# Shaping an antibody interface against SYT1

The target is the Arf guanine nucleotide exchange factor SYT1 from Saccharomyces cerevisiae.

Target sequence (residues unprefixed): SRRSSSIVNALSSFVNLRSSSLSSSRQQHLQQQQQLQQKLDVSLEDLPPVPAPEFSDSCKDFLIKLAPYGKFIGIILTEKDDEFKKNCLNYLLTNCFEFKNDPLDIALRKLLMFLELPKETQQIDRLIMAFSFAYYKAQKSYSKKKGIECPWSNADQVYFIAFSLLMLHTDYFNPNNKSKMTKHDFVDLVHNDKYSGGNEIPMAVLTYFYENVTAK

Starting antibody Fv (heavy chain H:, light chain L:, each numbered sequentially): VH: EVQLVQSGAEVKKPGASVKVSCKASGYYFKVYWIHWVRQAPGQGLEWIGGINPSWGTTKYRQKFQGRVTMTADTSTSTVYMELSSLRSEDTAVYYCARENKRVFNGTSPEGMDVWGQGTLVTVSS VL: DVQVTQSPSSLSASVGDRVTITCRSSQSLLYYYGYTYLSWYLHKPGKAPQLLIYEVSNRFSGVPDRFSGSGSGTDFTLTISSLQPEDFATYYCMQSKQLPYTFGQGTKVEIK

Predicted starting complex, target first:
Amino acid sequence: SRRSSSIVNALSSFVNLRSSSLSSSRQQHLQQQQQLQQKLDVSLEDLPPVPAPEFSDSCKDFLIKLAPYGKFIGIILTEKDDEFKKNCLNYLLTNCFEFKNDPLDIALRKLLMFLELPKETQQIDRLIMAFSFAYYKAQKSYSKKKGIECPWSNADQVYFIAFSLLMLHTDYFNPNNKSKMTKHDFVDLVHNDKYSGGNEIPMAVLTYFYENVTAK
Amino acid sequence: EVQLVQSGAEVKKPGASVKVSCKASGYYFKVYWIHWVRQAPGQGLEWIGGINPSWGTTKYRQKFQGRVTMTADTSTSTVYMELSSLRSEDTAVYYCARENKRVFNGTSPEGMDVWGQGTLVTVSS
Amino acid sequence: DVQVTQSPSSLSASVGDRVTITCRSSQSLLYYYGYTYLSWYLHKPGKAPQLLIYEVSNRFSGVPDRFSGSGSGTDFTLTISSLQPEDFATYYCMQSKQLPYTFGQGTKVEIK
């Protein structure tokens, strides 16, 4: 039988189209193309060797070279603590994803719909940290354009909530977990954290996140 | 109120195994990494490994790989560290400690904020 | 592995003295998003280690103002501005930039 304690296994159901499985015809077409590539059961090891960046490559140049690797681009760009690949990841998340109108839970689902979550925890951390910075910048820019106050204090706060959402999903949907995190547990967990600014997040927003993450 | 309470002292012979428990209370157990650190007589502190209770992800220092197993029981909020094939140099006080910040990779700039009281393991013939 | 080295290994001091302990890392502890992954712990025989300082200079909750940390990159310092009787202990720096976590060898502060 399948083991459900692995972070990779637990998070795959988070990505499995629990959002209204397709939002627009354009999104549906792109999603179908990516799903077909993924359904061919191709692993990164089965693909041609990943090209090394050339001295003159911009982030865009290198990302174009990585396009055939599809869902594995996140894994490739987080493999090592590499400044150029970090810059490429930031470029990808800033220019190839649209986060400005999204609550964090939806933005995180978008991310993981298109990029396979790495198995190694340091790679996961690099991906989610980069996502958190890109999301924060998009939200801050959008808020300024609309003349409203940005709901987020900084990218570390975004990272903390993103972490909390992934942990909630893992806990809630683990069939071996008999004592699931309640709404009260989740709200307390987030609201009592002073170091990452969780105490600044309104109760209603936390309730919204809990209900959306735990919905069937 | 946040506490980590460890099992009592153990005396073991070389070649045996020991399993030390660390029971957490006063916080949401599942979302914090728990690390194990030991101190042999006259020696400094040595990190052994860590576990994330929600996912069961473990990381071990290489010298203990193959001899150490860390597990978590979320129903009792308890982490266990089992060390096998004991040697005399494994005589030490073993501590569990909580990672201060919740992170995916088990590391943070904020260190380990809550420590268990320690468990003396003595390995002698 | 990242190695950290403390100096001195021991020192003798009197109540009221200013004490300085240094910690040097084999590589920079500055990492992703500008954080520096260094913390300081106090350890007395028969007691669990206690977190004193995290991220170089931040005092943990309940730690007296006489404890301060400084430094950057690879070089760090713990200072006790006016040593108190309860401060006689062994002090450890620790890097948490990467696993395995590694501690300095410790600095024992003894009564002169």

Every structure here, and every gain, loss or tie, is computed rather than measured.

## The heavy and light chain loops

Problem: After F to L at position H:104 and Y to Q at position L:32, how well does the antibody bind?

Solution: Less well, by prediction, so the starting design remains the reference, our best so far. Both replacements remove an aromatic ring, but neither design has a reliable placement on the target, so contacts cannot explain the drop.

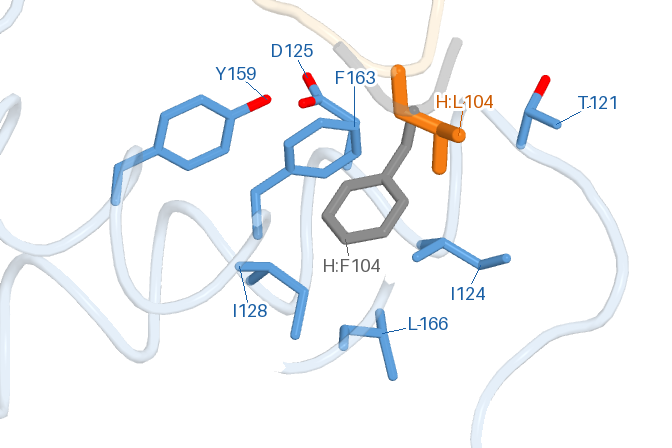
F to L at position H:104, with the old side chain gray, the new one orange and target residues including I124, Y159 and F163 blue. Throughout, dashed lines are the polar contacts of just the one model drawn; the discussion ignores those that don't recur across predictions.

Problem: Does binding go down with W to N at position H:55 and N to W at position H:100?

Solution: No, predicted binding stays about level, and the reference stands. CDR-H2 loses a tryptophan and CDR-H3 gains one, but the placement remains too uncertain to interpret.

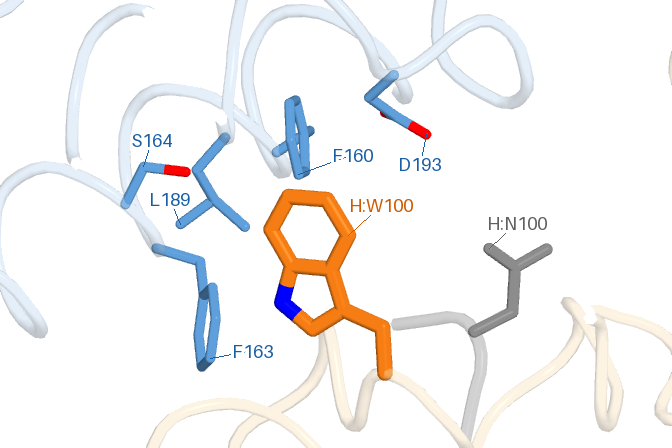
N to W at position H:100 near target F160, F163 and L189, with the old binder overlaid on the new pose.

Problem: Is N to T at position H:100, together with K to R at position L:97, deleterious to binding?

Solution: No, the pair is predicted to be advantageous, and this variant becomes the reference. The antibody now has a credible pose, in which L:R97 of CDR-L3 forms a salt bridge with target D81 and H:T100 brushes Y195. Arginine may reach the carboxylate more easily than lysine, though this variant cannot separate the two replacements.

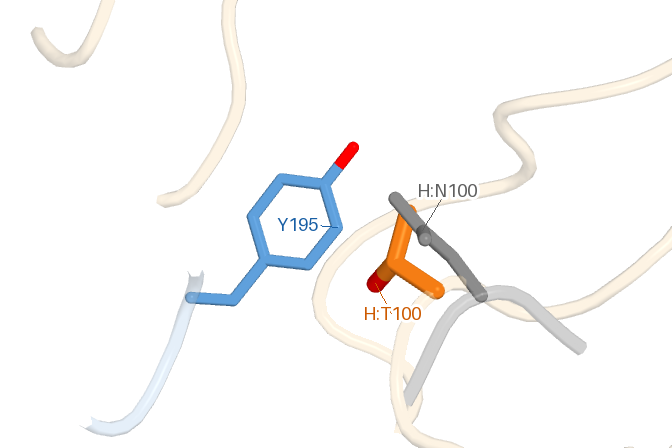
N to T at position H:100 beside target Y195.

## Around the CDR-L1 tyrosine

Problem: Does Y to D at position L:32 compromise recognition of the target?

Solution: Yes, modelled recognition suffers badly. In the reference, L:Y32 rests against target K86 and R126; with aspartate, no dependable pose remains. An acid might seem a natural partner for two basic residues, but their long side chains probably favor a broad ring to lie against.

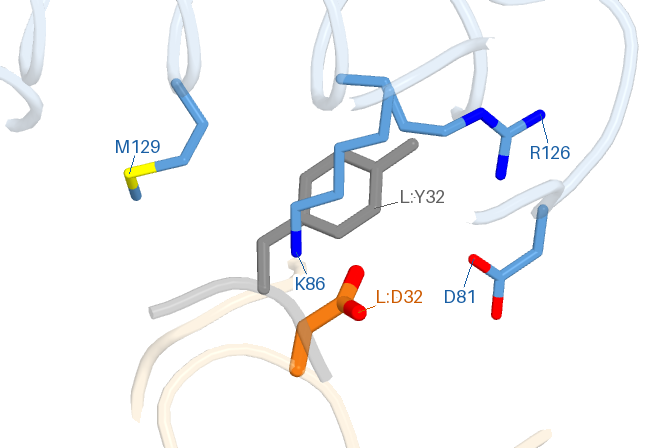
Y to D at position L:32 among target D81, K86, R126 and M129.

Problem: How does binding fare after Y to E at position L:32 and R to K at position L:97?

Solution: It is expected to be far weaker. The variant gives up both the ring against K86 and R126 and the arginine paired with D81, and its placement becomes uncertain. Glutamate may share aspartate's shortcoming, but either replacement could contribute.

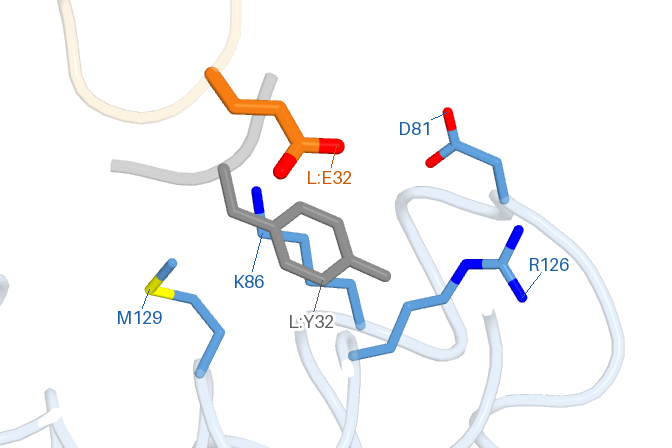
Y to E at position L:32 with target D81, K86, R126 and M129.

## CDR-H3 and CDR-H1 against the target's helices

Problem: Does binding fall after N to Q at position H:105?

Solution: Yes, predicted binding falls steeply. H:N105 in CDR-H3 only grazes target F163, yet adding one methylene leaves the antibody without a reliable pose. That faint contact does not explain so large a loss.

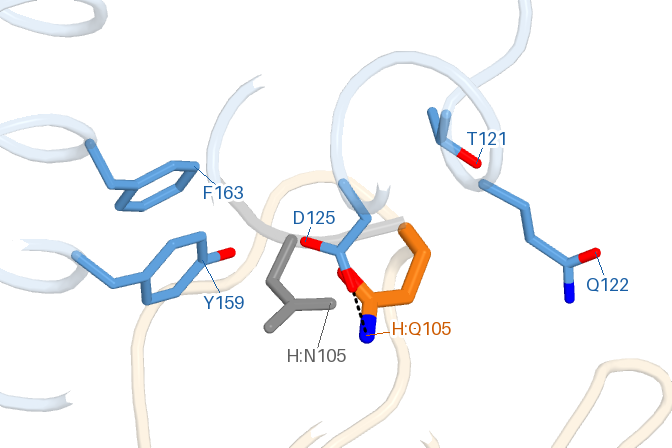
N to Q at position H:105 near target T121, Q122, D125 and F163.

Problem: Is it harmful to combine Y to F at position H:28 with R to K at position L:97?

Solution: Yes, the computed harm is large. In the reference, H:Y28 of CDR-H1 lies against M181 and D185 while L:R97 pairs with D81; the variant cannot be placed with confidence. Both replacements look conservative, and the missing hydroxyl, the missing guanidinium or both may be responsible.

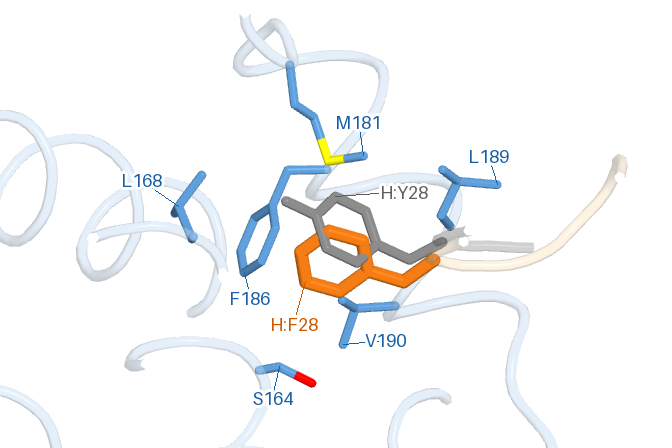
Y to F at position H:28 near target M181, F186 and L189, with the old binder overlaid on the new pose.

Problem: Does V to N at position H:103 impair recognition?

Solution: Yes, predicted recognition is impaired. Valine lightly touches F163, whereas asparagine finds no lasting partner. Other contacts rearrange too: H:F104 gains T170, for example, while H:Y28 loses D185. Valine's branched shape may help set the loop's conformation.

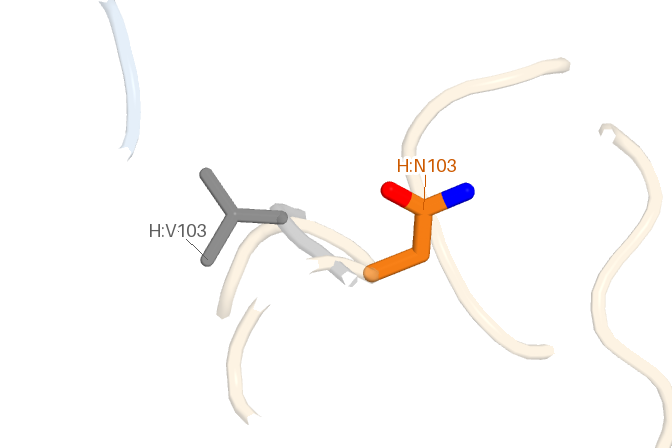
V to N at position H:103, with the old binder overlaid on the new pose and no target residue close enough to draw.

Problem: After R to P at position H:102 and V to T at position H:103, how well does the antibody bind?

Solution: Far better, by prediction, and both replacements enter the reference. H:R102 lay against F160 and L189, hydrogen bonded to the L189 backbone and formed a salt bridge with D193. Proline instead nestles against F160 and F163, while H:T103 skims D125, Y159 and F163.

The pose also shifts. H:V31 meets F163, H:W55 trades T170 for I7, and H:K59 pairs with E120. L:Y31 loses its hydrogen bond to D125, but H:E110 escapes the like charge of D156. Proline may stiffen the loop against the aromatic patch while threonine preserves valine's branching, though neither can be credited alone.

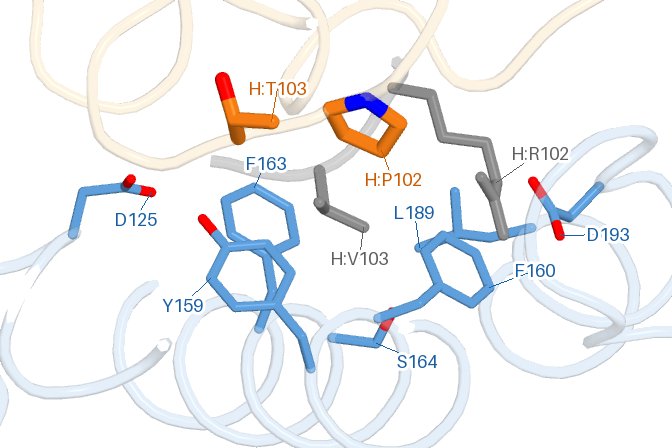
R to P at position H:102 and V to T at position H:103 near target Y159, F160, F163 and D193.

## The surfaces around D156 and M167

Problem: Does K to V at position H:101 lower binding?

Solution: Yes, modelled binding goes down. H:K101 forms a salt bridge with D156 and leans on Y195, and valine keeps only the latter contact. Losing the charge pair probably outweighs new packing elsewhere, such as H:Y32 against L189.

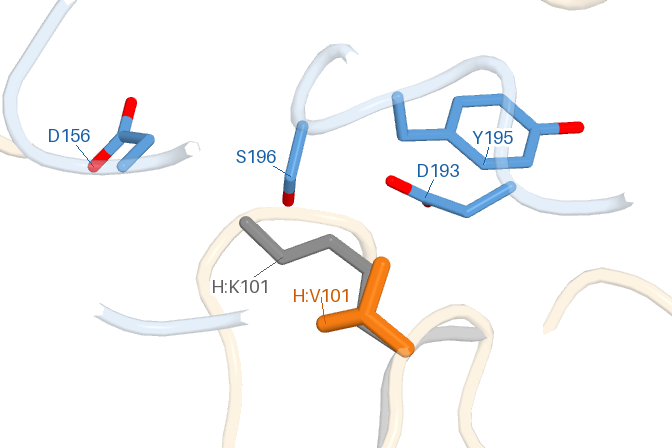
K to V at position H:101 with target D156, D193, Y195 and S196.

Problem: Is K to H at position H:101 deleterious?

Solution: Yes, it is predicted to be. Histidine settles against F160, giving up lysine's contacts with D156 and Y195. Being shorter and mostly uncharged, it seems a poor partner for the aspartate.

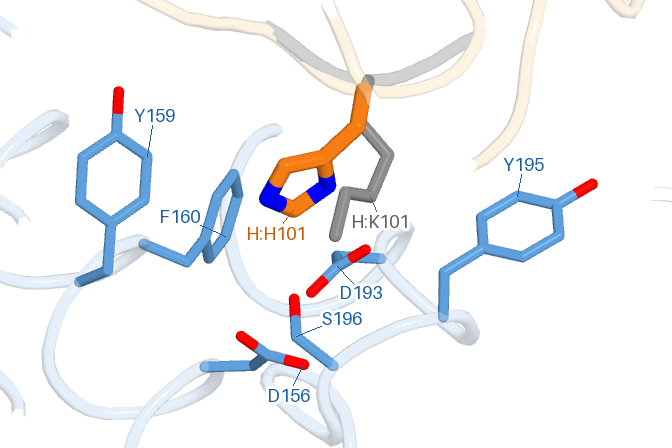
K to H at position H:101 near target D156, F160 and Y195.

Problem: Does W to F at position H:55 compromise recognition?

Solution: No, computed recognition is about the same, and the reference keeps its tryptophan. Phenylalanine retains the CDR-H2 contacts with I7 and M167 and adds T170. Either ring appears able to cover this largely hydrophobic spot.

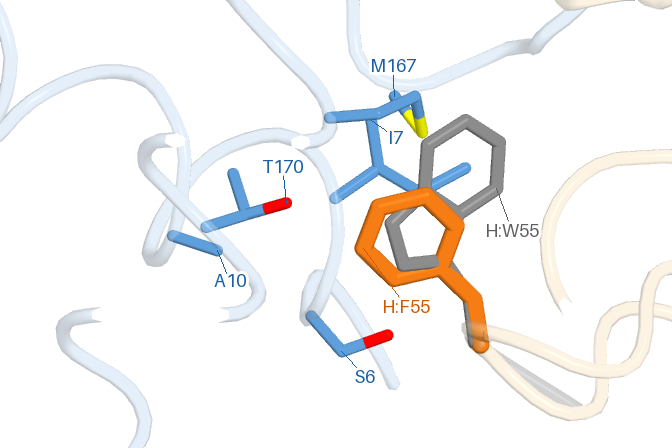
W to F at position H:55 near target I7, M167 and T170.

Problem: Does binding drop with K to R at position H:101?

Solution: No, predicted binding rises, making this variant the reference. Arginine keeps the D156 salt bridge and exchanges packing against Y195 for a hydrogen bond to S196. Its branched, charged tip plausibly serves two partners more easily than lysine's single amine. Along the loop, H:T103 now rests on Y159, and H:N105 moves a hydrogen bond from Q122 to T121.

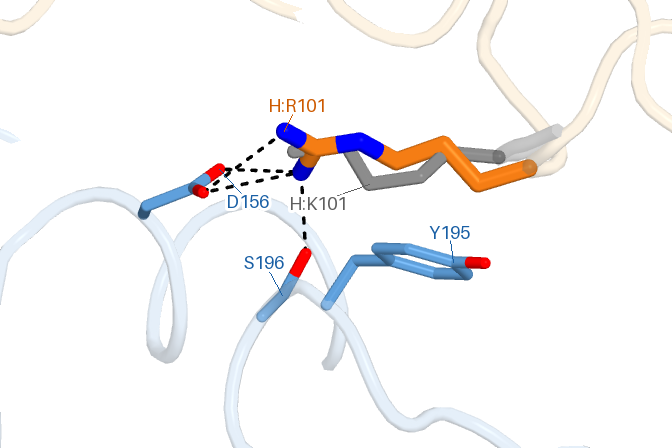
K to R at position H:101 with target D156, Y195 and S196.

## CDR-L3 opposite D81

Problem: After R to L at position L:97, how well does the antibody bind?

Solution: It is expected to bind less well, so arginine stays. Leucine loses the D81 salt bridge and makes no stable contact in its place, while the hydrogen bonds of H:N105 rearrange. This lone replacement supports the idea that the charge pair contributes.

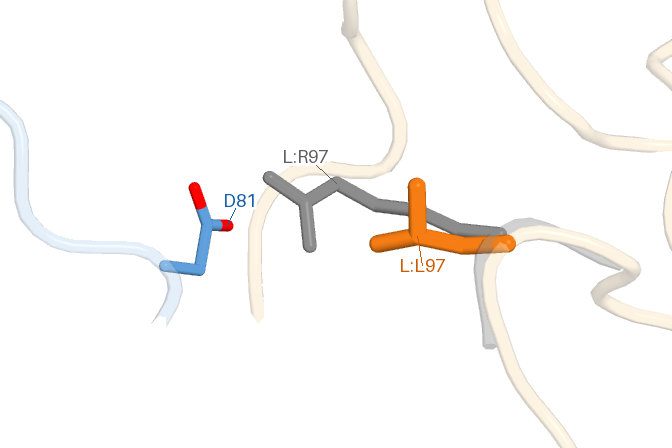
R to L at position L:97 beside target D81.

## The whole interface

The best design overall is the variant that introduces H:R101, and its predicted binding is far better than the starting design's. It also carries H:T100, H:P102, H:T103 and L:R97, and its interface is modelled with confidence.

Final sequence: VH: EVQLVQSGAEVKKPGASVKVSCKASGYYFKVYWIHWVRQAPGQGLEWIGGINPSWGTTKYRQKFQGRVTMTADTSTSTVYMELSSLRSEDTAVYYCARETRPTFNGTSPEGMDVWGQGTLVTVSS VL: DVQVTQSPSSLSASVGDRVTITCRSSQSLLYYYGYTYLSWYLHKPGKAPQLLIYEVSNRFSGVPDRFSGSGSGTDFTLTISSLQPEDFATYYCMQSRQLPYTFGQGTKVEIK

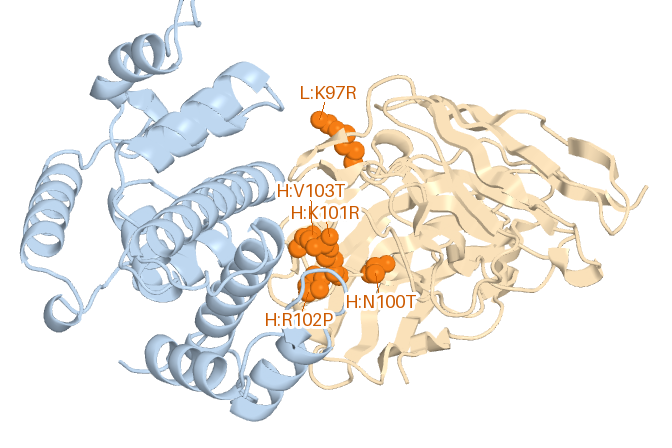
The final complex, with the target pale blue, the binder pale orange and side chains that differ from the start as orange spheres.

The predictions favor rings against SYT1's helices. H:F104 sits among I124, I128, Y159, F163 and L166, while H:P102, tested only alongside H:T103, covers F160 and F163. L:Y32 lies on K86, R126 and M129, L:Y33 reaches F133 and Y159, and H:Y28 meets M181 and D185. Position H:55 accepts tryptophan or phenylalanine.

They also favor positive charges opposite the target's acids, especially arginine at H:101 for D156 and at L:97 for D81. H:K30 and H:K59, neither of them varied, add salt bridges to D171 and E120.

The predictions argue against an acid at L:32, glutamine for the asparagine at H:105, asparagine at H:103, valine or histidine at H:101, and leucine at L:97. Lysine at L:97 also deserves caution, although it is never compared with arginine on its own.